Q: The target here is a DUF6968 domain-containing protein from Nocardia, and the binder is a nanobody of 118 residues, each chain numbered straight through from its first residue.
Target sequence: MTSIDLNDYGEFGDPIATRELISGETGGPVVVDIGAPRPHPAGWVCPYRITGIGSEPITRGVPGVDSMQALQDAVLIVGDVLASTGHPVTFHGGEPGLRRLSDR
Starting nanobody: QVQLVETGGGLVQAGGSLRLSCATSGFTFIPLYMGWYRQAPGKERELVASIAHNGLTLYADSVKGRFTISRDNAKNTISLEMNSLKPDDTAVYYCNIDDATSNDNDNWGQGTQVTVSS

The two are predicted to dock like this:
């Protein structure tokens, strides 16, 4: 293996957690899925997937030293990713309710 | 798209040292994984060293103990300190960043040539 690829985690599978948001730009859905953490050459990887911003889903594997760290960081990084896009989203008419790694 | 500029390569005698730097364009990004890769003529590009957002580092066995990857978030740079250089380290060195905000992280700069003479 000549490189580490965080997206080389196999199938996303059934999400273990999901939040459906509404786009302030389009009025359509923006869906955040968290996949199950799994072993990976980088230790552990927890995938996330955001659909509804742009033409393609945003998906990445978030590395961690164990499954707990990978999961915790994936949830926080999704919050940062949404904020960084500048794409307005709401949850039931209010704030998206996702904490961010940058909030710590 | 992040833009990457590698610097610090050059010609050095075996046993010498070099420090490579990778500058990124000024824009907000969330780097999940940053790495240095190298490619010698006629060979596939290979991972040399990597550092994850949480600070976890990995090194190719061929460079362990000789190379050190580091990150300076204040300056938006990653670096590779290369000590005890060998002729086999001769290659073009590239940095790459896997950014959480982009699906397309297959961006490579021109690289920086490292040549180690015996």
């Amino acid at each position: 293996m000549t490189s580490i690829d965080l997206n080389d985690y196999g199938e996303f599978g059934d999400p273990i957690a999901t939040r459906e948001l509404i786009s302030g730009e389009t009025g359509g859905p923006v869906v955040v899925d968290i996949g199950a953490p799994r072993p990976h050459p980088a230790g552990w990887v927890c995938p996330y997937r955001i659909t509804g911003i742009g033409s393609e889903p945003i998906t990445r594997g978030v590395p961690g030293v164990d499954s707990m760290q990978a999961l915790q960081d994936a949830v926080l990084i999704v919050g940062d990713v949404l904020a960084s896009t500048g794409h307005p989203v709401t949850f039931h008419g209010g704030e998206p309710g996702l904490r961010r790694l940058s909030d710590r | 798209q992040v833009q990457l500029v590698e610097t610090g390569g050059g010609l050095v005698q075996a046993g010498g040292s070099l420090r490579l730097s990778c500058a990124t364009s000024g824009f907000t990004f969330i780097p999940l994984y940053m790495g240095w890769y190298r490619q010698a003529p006629g060979k596939e590009r290979e991972l040399v060293a990597s550092i994850a957002h949480n600070g976890l580092t990995l090194y190719a066995d061929s460079v362990k103990g000789r190379f050190t990857i580091s990150r300076d978030n204040a300056k938006n740079t990653i670096s590779l300190e290369m000590n005890s250089l060998k002729p086999d380290d001769t290659a073009v060195y590239y940095c790459n960043i896997d950014d959480a905000t982009s699906n397309d992280n297959d961006n490579w700069g021109q690289g920086t040539q490292v040549t180690v003479s015996s």
Where does the nanobody sit?

A: All three of its CDR loops take part. In CDR1, I30 lies against target D80 and V81, L32 against R60 and I77, and Y33 against I4 and L6. In CDR2, H53 touches P63 and I77 and hydrogen-bonds to D73, N54 hydrogen-bonds to Q69, and L58 meets I4. In CDR3, D98 forms a salt bridge with R60, while N103 hydrogen-bonds to the backbone of P57 and T59. So the site mixes greasy patches with a few charges. Structures and binding effects alike are predictions from computed models, not measurements.

Q: The starting nanobody is the first template. Take I30→P + Y33→I + D98→E + D104→G. The first three residues have the contacts you list, and D104 in CDR3 only grazes target R60. Sort this mutant into one of three bins: predicted stronger binder, weaker binder, or no change.

A: Weaker binder, by prediction, so the template stays. The model does not settle where any of the four new side chains sits. One plausible factor is that isoleucine lacks the aromatic ring Y33 lays against I4 and L6, but four mutations together can't be ranked.

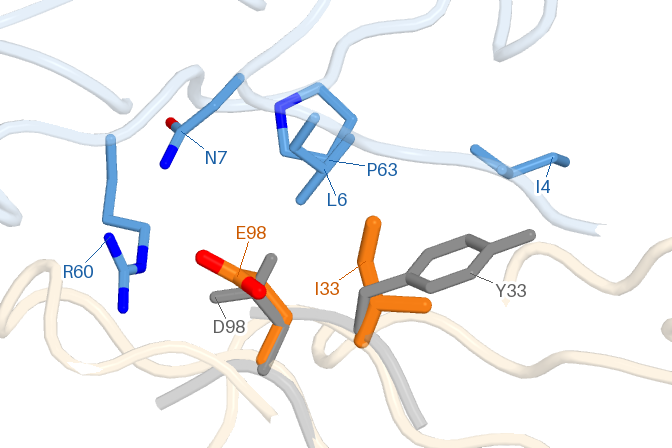
Y33→I and D98→E laid onto the earlier pose, with old side chains gray, new ones orange, and target residues I4, L6, N7, R60 and P63 blue. In every panel, a dashed line is a polar contact in that particular model; a bond that most other predictions lack is treated as absent in the text.

Q: Next, N54→Y in CDR2 + A100→H + T101→K + N105→Q in CDR3. N54 hydrogen-bonds to target Q69, A100's backbone hydrogen-bonds to Y48, T101 brushes V81 and S84, and N105 brushes R60. Is this mutant a predicted upgrade over the template?

A: No, it's a predicted downgrade, and the template is kept. None of the new side chains has a dependable position. Lysine may be part of the problem, since it puts a long, charged chain where small T101 sat beside greasy V81. The other three mutations could matter as much.

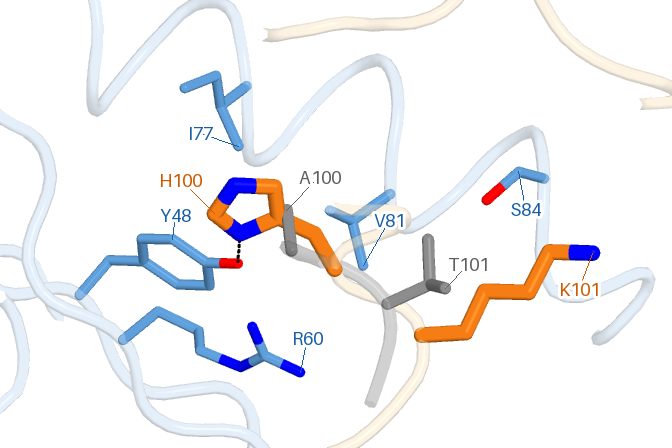
A100→H and T101→K, with target residues Y48, R60, I77, V81 and S84.

Q: What about H53→T in CDR2 + N103→M in CDR3? H53 touches target P63 and I77 and hydrogen-bonds to D73; N103's side chain hydrogen-bonds to the backbone of P57 and T59. Would this pair strengthen the predicted grip on the target?

A: No, the prediction is a weaker grip, so the template is unchanged. Neither new side chain is placed with confidence. Threonine is smaller than histidine and probably can't serve both the greasy residues and the acid that H53 reaches. How much methionine contributes is unknown.

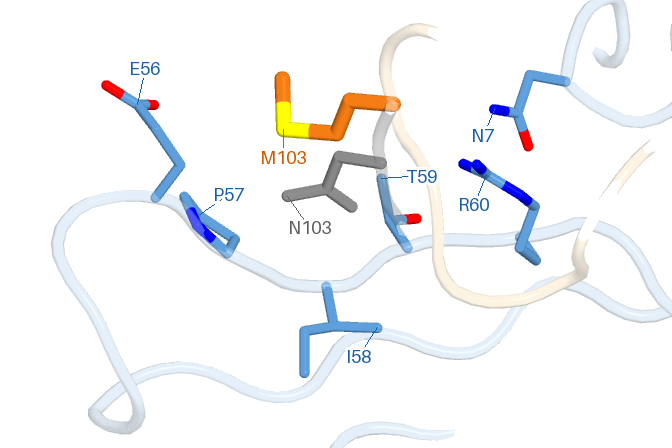
N103→M laid onto the earlier pose, with target residues N7, E56, P57, I58, T59 and R60.

Q: Now L32→P in CDR1 + S50→T + H53→N in CDR2 + N105→D in CDR3. L32 packs against target R60 and I77, and H53 has the contacts just described. S50 has no lasting contact, and N105 only skims R60. Does this mutant hold on to the target more tightly in the predictions?

A: Seemingly not; its predicted grip loosens, and the template stands. Again the new side chains have no reliable placement. Proline is smaller than leucine, so it may cover less of I77, though that is one candidate among four mutations.

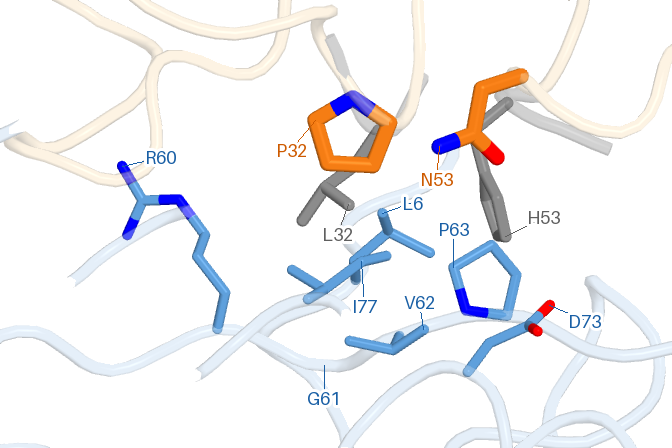
L32→P and H53→N laid onto the earlier pose, with target residues L6, R60, G61, V62, P63, D73 and I77.

Q: Consider F29→V in CDR1 + L58→I in CDR2. F29 makes no steady contact, and L58 packs against target I4. I'd welcome your opinion on whether this pushes the predicted affinity up or down.

A: Up, and by a large predicted margin. This mutant becomes the template. V29 now rests against target D80, and I58 against A42 instead of I4. Nearby, Y33 also reaches P63 and L47 also reaches L6. The fuller greasy contact around I58 is a likely help, but the two mutations came together and the credit can't be divided.

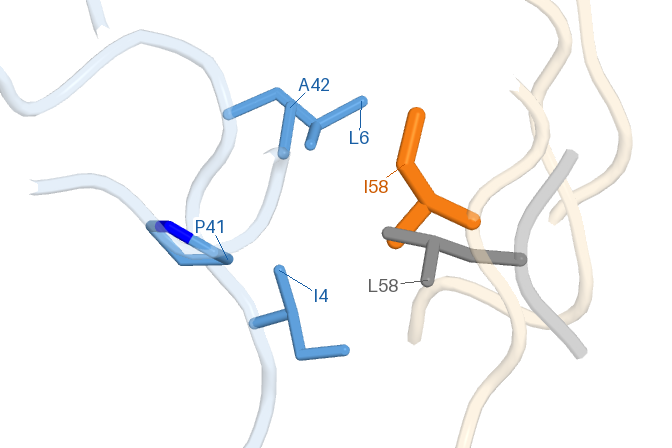
L58→I, with target residues I4, L6, P41 and A42.

Q: On that new template, try Y33→F + N54→D. Y33 packs against target L6 and P63, and N54 hydrogen-bonds to Q69. Which bin: predicted stronger, weaker, or no change?

A: Weaker binder, and far weaker by prediction, so the template remains. Neither new side chain settles. Aspartate brings a negative charge to the side of the site where the target's own acid, D73, lies, and repulsion is a reasonable suspicion. Phenylalanine keeps the ring but loses the hydroxyl, and its share of the loss can't be separated.

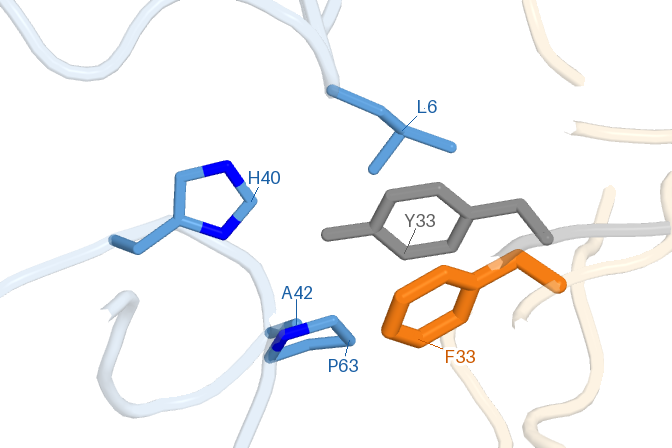
Y33→F laid onto the earlier pose, with target residues L6, H40, A42 and P63.

Q: N54 again, this time alone: N54→R, replacing the residue that hydrogen-bonds to target Q69. Is it an upgrade over the template for predicted binding?

A: No, it's a sideways move in the predictions, and the template is kept. R54 lies along Q69 and forms a salt bridge with D73, while L32 picks up V62. The new charge pair perhaps does no more than repay the lost hydrogen bond.

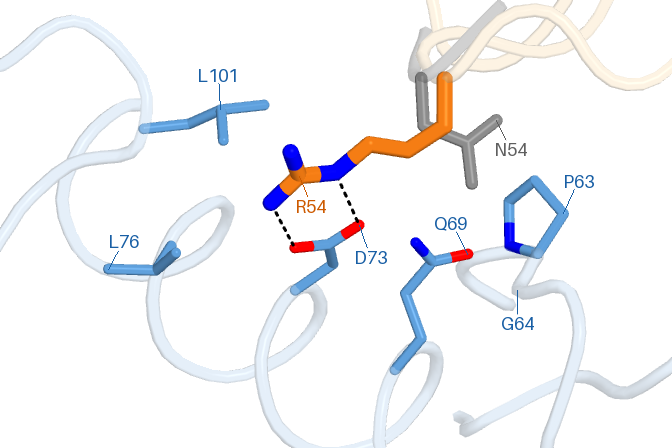
N54→R, with target residues P63, G64, Q69, D73, L76 and L101.

Q: Another single mutation: T28→R in CDR1. T28 lightly touches target S84, at the edge of the site. Would arginine strengthen the predicted grip?

A: No, predicted binding stays roughly where it was, and so does the template. R28 lies more fully against S84, but serine carries no charge for arginine to pair with, which may be why the extra contact brings no clear gain.

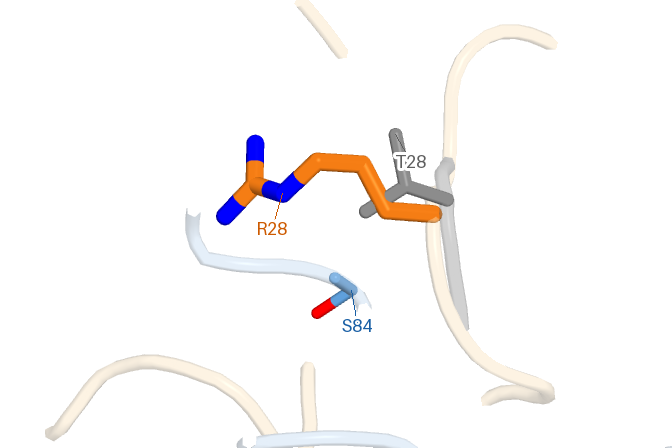
T28→R, with target residue S84.

Q: Then V29→Y in CDR1 + N103→W in CDR3. V29 rests against target D80. N103's side chain hydrogen-bonds to the backbone of P57 and T59, and its own backbone hydrogen-bonds to R60. Does this mutant hold the target more tightly in the predictions?

A: Seemingly not; its predicted grip loosens greatly, and the template is retained. The model finds no trustworthy position for either aromatic side chain. Both are much larger than what they replace, so crowding is a fair guess, at one position or both.

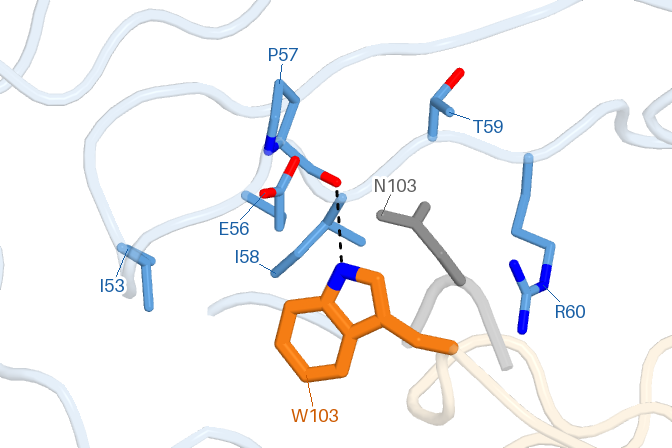
N103→W, with target residues I53, E56, P57, I58, T59 and R60.

Q: Four at once: T28→V + I30→F + Y33→G in CDR1 + D98→E in CDR3. T28 grazes target S84, I30 grazes I77 and L101, Y33 packs against L6 and P63, and D98 holds its salt bridge with R60. Does this push predicted affinity up or down?

A: Down, a long way by prediction. The template does not change. F30 does pack against I77 and D80, and E98 keeps the salt bridge, though it now sits near D5, another acid. V28 has no steady contact, and G33 merely grazes N7. Around them, H53 gains I77 but loses D73, V29 loses D80, and L47 loses L6. Glycine has no side chain to replace Y33's greasy contacts, probably a real cost, though not provably the main one.

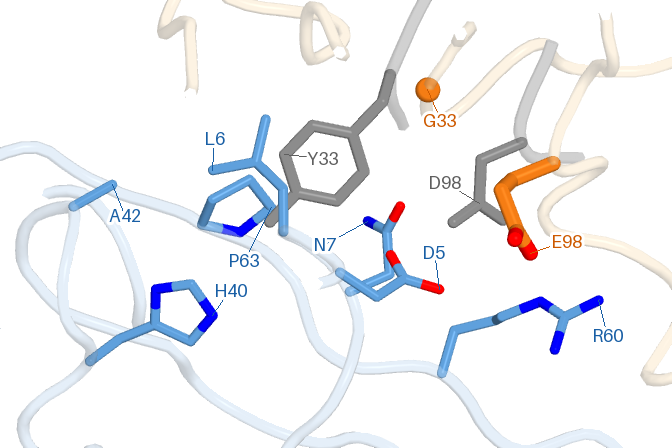
D98→E and Y33→G, with target residues D5, L6, N7, H40, A42, R60 and P63.

Q: What of S50→M in CDR2 + A100→V in CDR3? S50 barely meets target L6, and A100's backbone hydrogen-bonds to Y48. Which of the three predicted bins?

A: Weaker binder, by a large predicted margin, so the template holds. Neither new side chain is confidently placed, and the contacts don't explain the size of the drop. Methionine is far bulkier than serine and may not fit, but valine could be involved too.

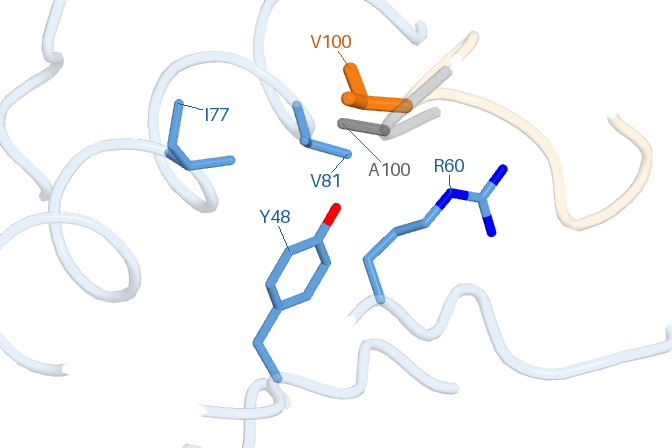
A100→V, with target residues Y48, R60, I77 and V81.

Q: Now A52→S + L56→F in CDR2 + D98→I + S102→A in CDR3. A52 packs against target P63, L56 against A42 and V65, D98 pairs with R60, and S102 skims I58 and R60. Is it a predicted upgrade?

A: No, it's a steep downgrade by prediction, and the template survives. S52 loses P63, and F56 keeps V65 but drops A42. I98 gives up the salt bridge to sit on I4 and L6, while A102's backbone hydrogen-bonds to R60. Elsewhere I30 gains D80, L32 gains L6 and Y33 gains I4, but L47 loses L6 and I58 loses A42. Leaving R60 without its acidic partner is the likeliest single cost, though the mutations aren't separated.

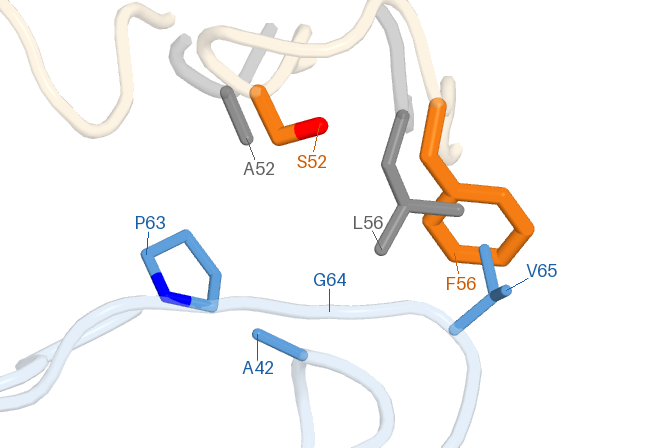
L56→F and A52→S, with target residues A42, P63, G64 and V65.

Q: Next, T28→Q + Y33→L in CDR1 + H53→Y in CDR2 + A100→E in CDR3. T28 grazes target S84, Y33 packs against L6 and P63, and A100's backbone bonds to Y48. H53 touches V62, P63 and D73 and hydrogen-bonds to P63's backbone. Would this strengthen the predicted grip?

A: No, it weakens the predicted grip severely, and the template carries on. No new side chain has a clear position, so the contacts say little. Leucine at 33 is greasy but has no aromatic ring, which may hurt; the other three mutations remain equally open suspects.

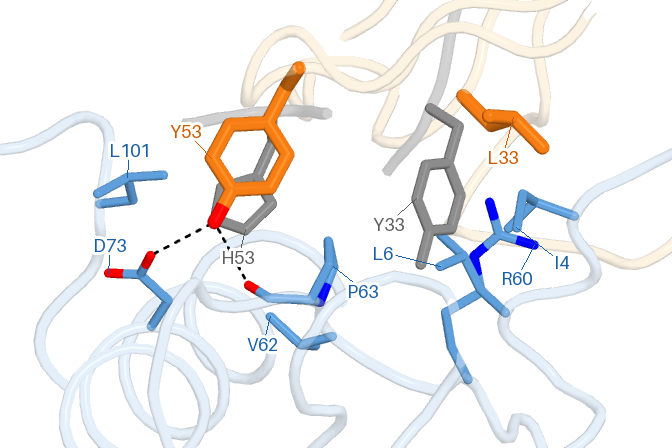
H53→Y and Y33→L, with target residues I4, L6, R60, V62, P63, D73 and L101.

Q: In CDR3, D98→Q + S102→T. D98 forms the salt bridge with target R60, and S102 brushes I58 and R60. Does this mutant hold on more tightly in the predictions?

A: Seemingly not; its predicted grip loosens, and the template is kept. Q98's side chain hydrogen-bonds to the backbone of I4 and L6 and packs against L6, and T102's backbone hydrogen-bonds to R60. L32 gains L6, while Y33 gains I4 and A42 but loses P63, and L47 loses L6. Glutamine is neutral, so its new bonds probably don't make up for the lost charge pair. Threonine's part is unclear.

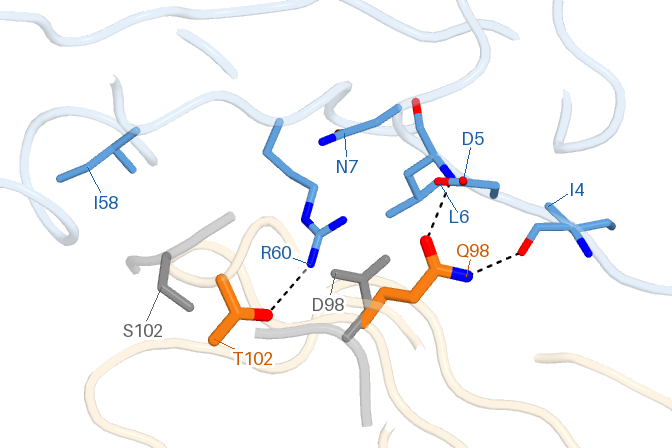
D98→Q and S102→T, with target residues I4, D5, L6, N7, I58 and R60.

Q: Back to CDR1 with one mutation, Y33→W. Y33 packs against target L6 and P63. Does tryptophan push the predicted affinity up or down?

A: Up, by a plain predicted margin, and this mutant is the new template. W33 keeps L6 and P63 and adds A42. N54's side chain now hydrogen-bonds to P63's backbone, and I58 reaches P41. With only one mutation, the gain belongs to it, most likely because the larger aromatic surface covers more of this greasy patch.

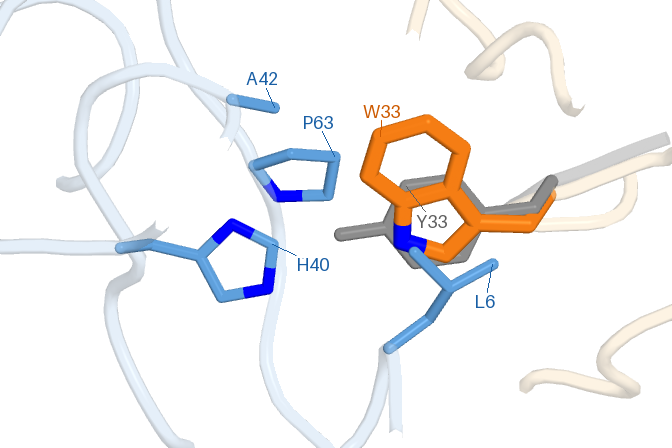
Y33→W, with target residues L6, H40, A42 and P63.

Q: On the W33 template, take T28→I + L32→T in CDR1 + A52→S in CDR2 + D98→N in CDR3. T28 grazes target S84, L32 packs against R60 and I77, and A52 against P63. D98 pairs with R60 and hydrogen-bonds to N7. Predicted stronger, weaker, or no change?

A: Weaker binder, far weaker by prediction. The W33 template stays. None of the replacements is reliably placed. Asparagine is close to aspartate in size but has no charge to offer R60, a likely cost among four possible ones.

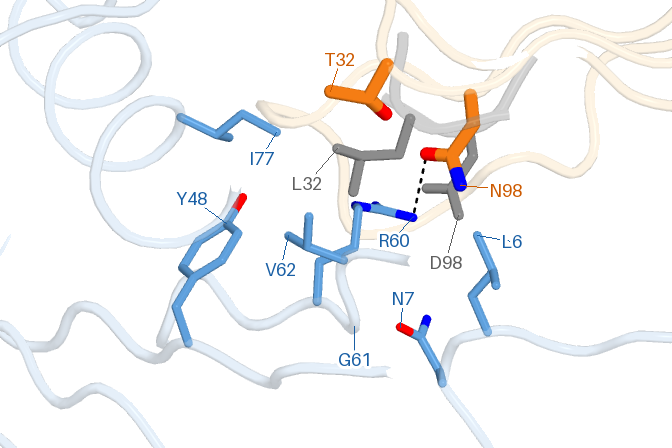
L32→T and D98→N, with target residues L6, N7, Y48, R60, G61, V62 and I77.

Q: Then A100→P + D104→T in CDR3. A100's backbone hydrogen-bonds to target Y48, and D104 has no steady contact. Is this a predicted upgrade over the template?

A: No, it's a sideways move in the predictions, so the template is unchanged. P100 keeps the backbone bond to Y48 and also packs against V81, T104 brushes R60, and L32 gains V62. These extra contacts are modest, which may be why they make no clear difference.

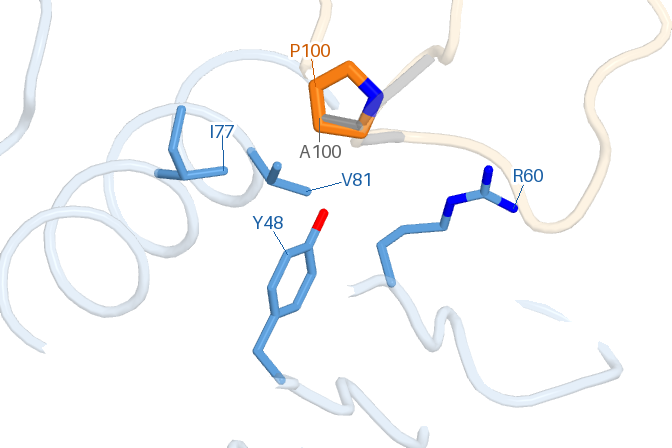
A100→P, with target residues Y48, R60, I77 and V81.

Q: Keep that pair and add two more CDR3 mutations: D99→L + A100→P + N103→S + D104→T. D99 barely touches target R60. N103's side chain hydrogen-bonds to the backbone of P57 and T59, and its backbone to R60. Would the four together strengthen the predicted grip?

A: Yes, predicted binding is plainly stronger, and this mutant becomes the template. P100 keeps Y48 and packs against I77 and V81, and T104's backbone hydrogen-bonds to R60. L99 still only grazes R60, and S103 merely brushes P57, I58, T59 and R60. L32 gains V62 and H53 gains I77, while N54 loses its bond to P63's backbone. Since A100→P + D104→T alone was neutral, the gain seems to need D99→L, N103→S or both. The contacts don't show why; greasier packing by P100 is one possibility.

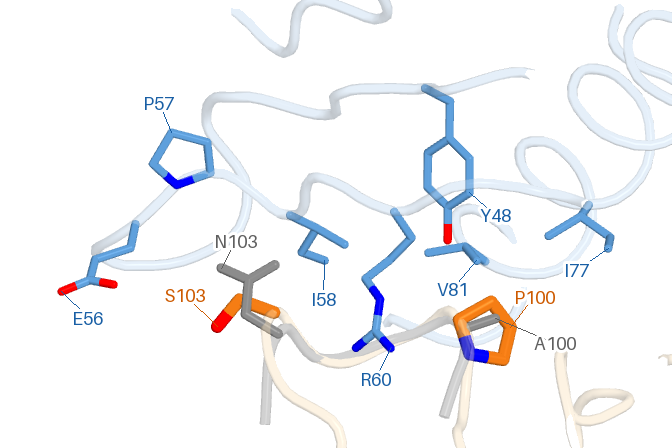
A100→P and N103→S, with target residues Y48, E56, P57, I58, R60, I77 and V81.

Q: Which design ends up best, and how does it compare with the start?

A: That last mutant is the best overall, predicted to bind far better than the starting nanobody. It carries F29→V, Y33→W, L58→I, D99→L, A100→P, N103→S and D104→T.
Final nanobody: QVQLVETGGGLVQAGGSLRLSCATSGFTVIPLWMGWYRQAPGKERELVASIAHNGLTIYADSVKGRFTISRDNAKNTISLEMNSLKPDDTAVYYCNIDLPTSSTNDNWGQGTQVTVSS

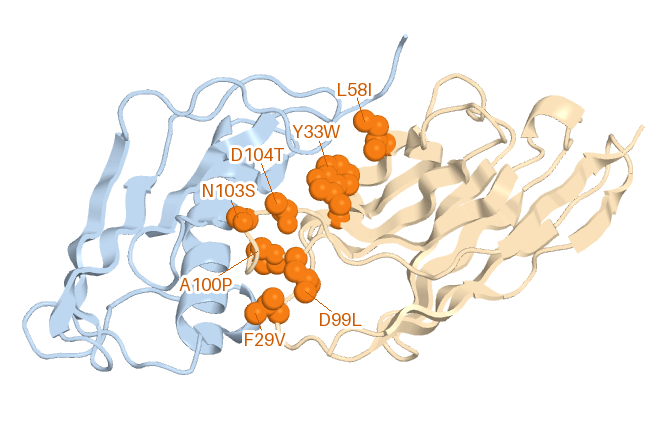
The whole final complex, target pale blue and nanobody pale orange, with the side chains that differ from the start as orange spheres.

Q: So what does this target want from a binder?

A: The predictions favor a broad aromatic side chain at 33, over target L6, A42 and P63. Tryptophan is the best supported choice, because it was tested alone. Isoleucine, leucine and glycine all appeared in mutants that lost ground, as did phenylalanine, though always in company.

Around it, they favor greasy side chains: isoleucine at 58 against I4, L6, P41 and A42, and leucine at 32 against R60, V62 and I77. Small alanine at 52 suits P63. Valine at 29 and isoleucine at 58 arrived together, so their separate worth is unknown.

Position 98 should keep its aspartate facing R60. Every replacement there came in a weaker mutant, even glutamate, which kept the salt bridge, but none was tested alone. Histidine at 53 serves P63, I77 and D73 at once, and threonine, asparagine and tyrosine all came in weaker mutants. At 54, asparagine and arginine look equivalent, while aspartate near D73 is a risk.

In CDR3, proline at 100 is tolerated and packs against I77 and V81. Serine at 103 belongs to the best design, whereas methionine and tryptophan came with losses, so small and polar looks safer there than bulky. The main things to avoid are an uncharged residue facing R60, added negative charge near D73, and loss of the aromatic ring at 33.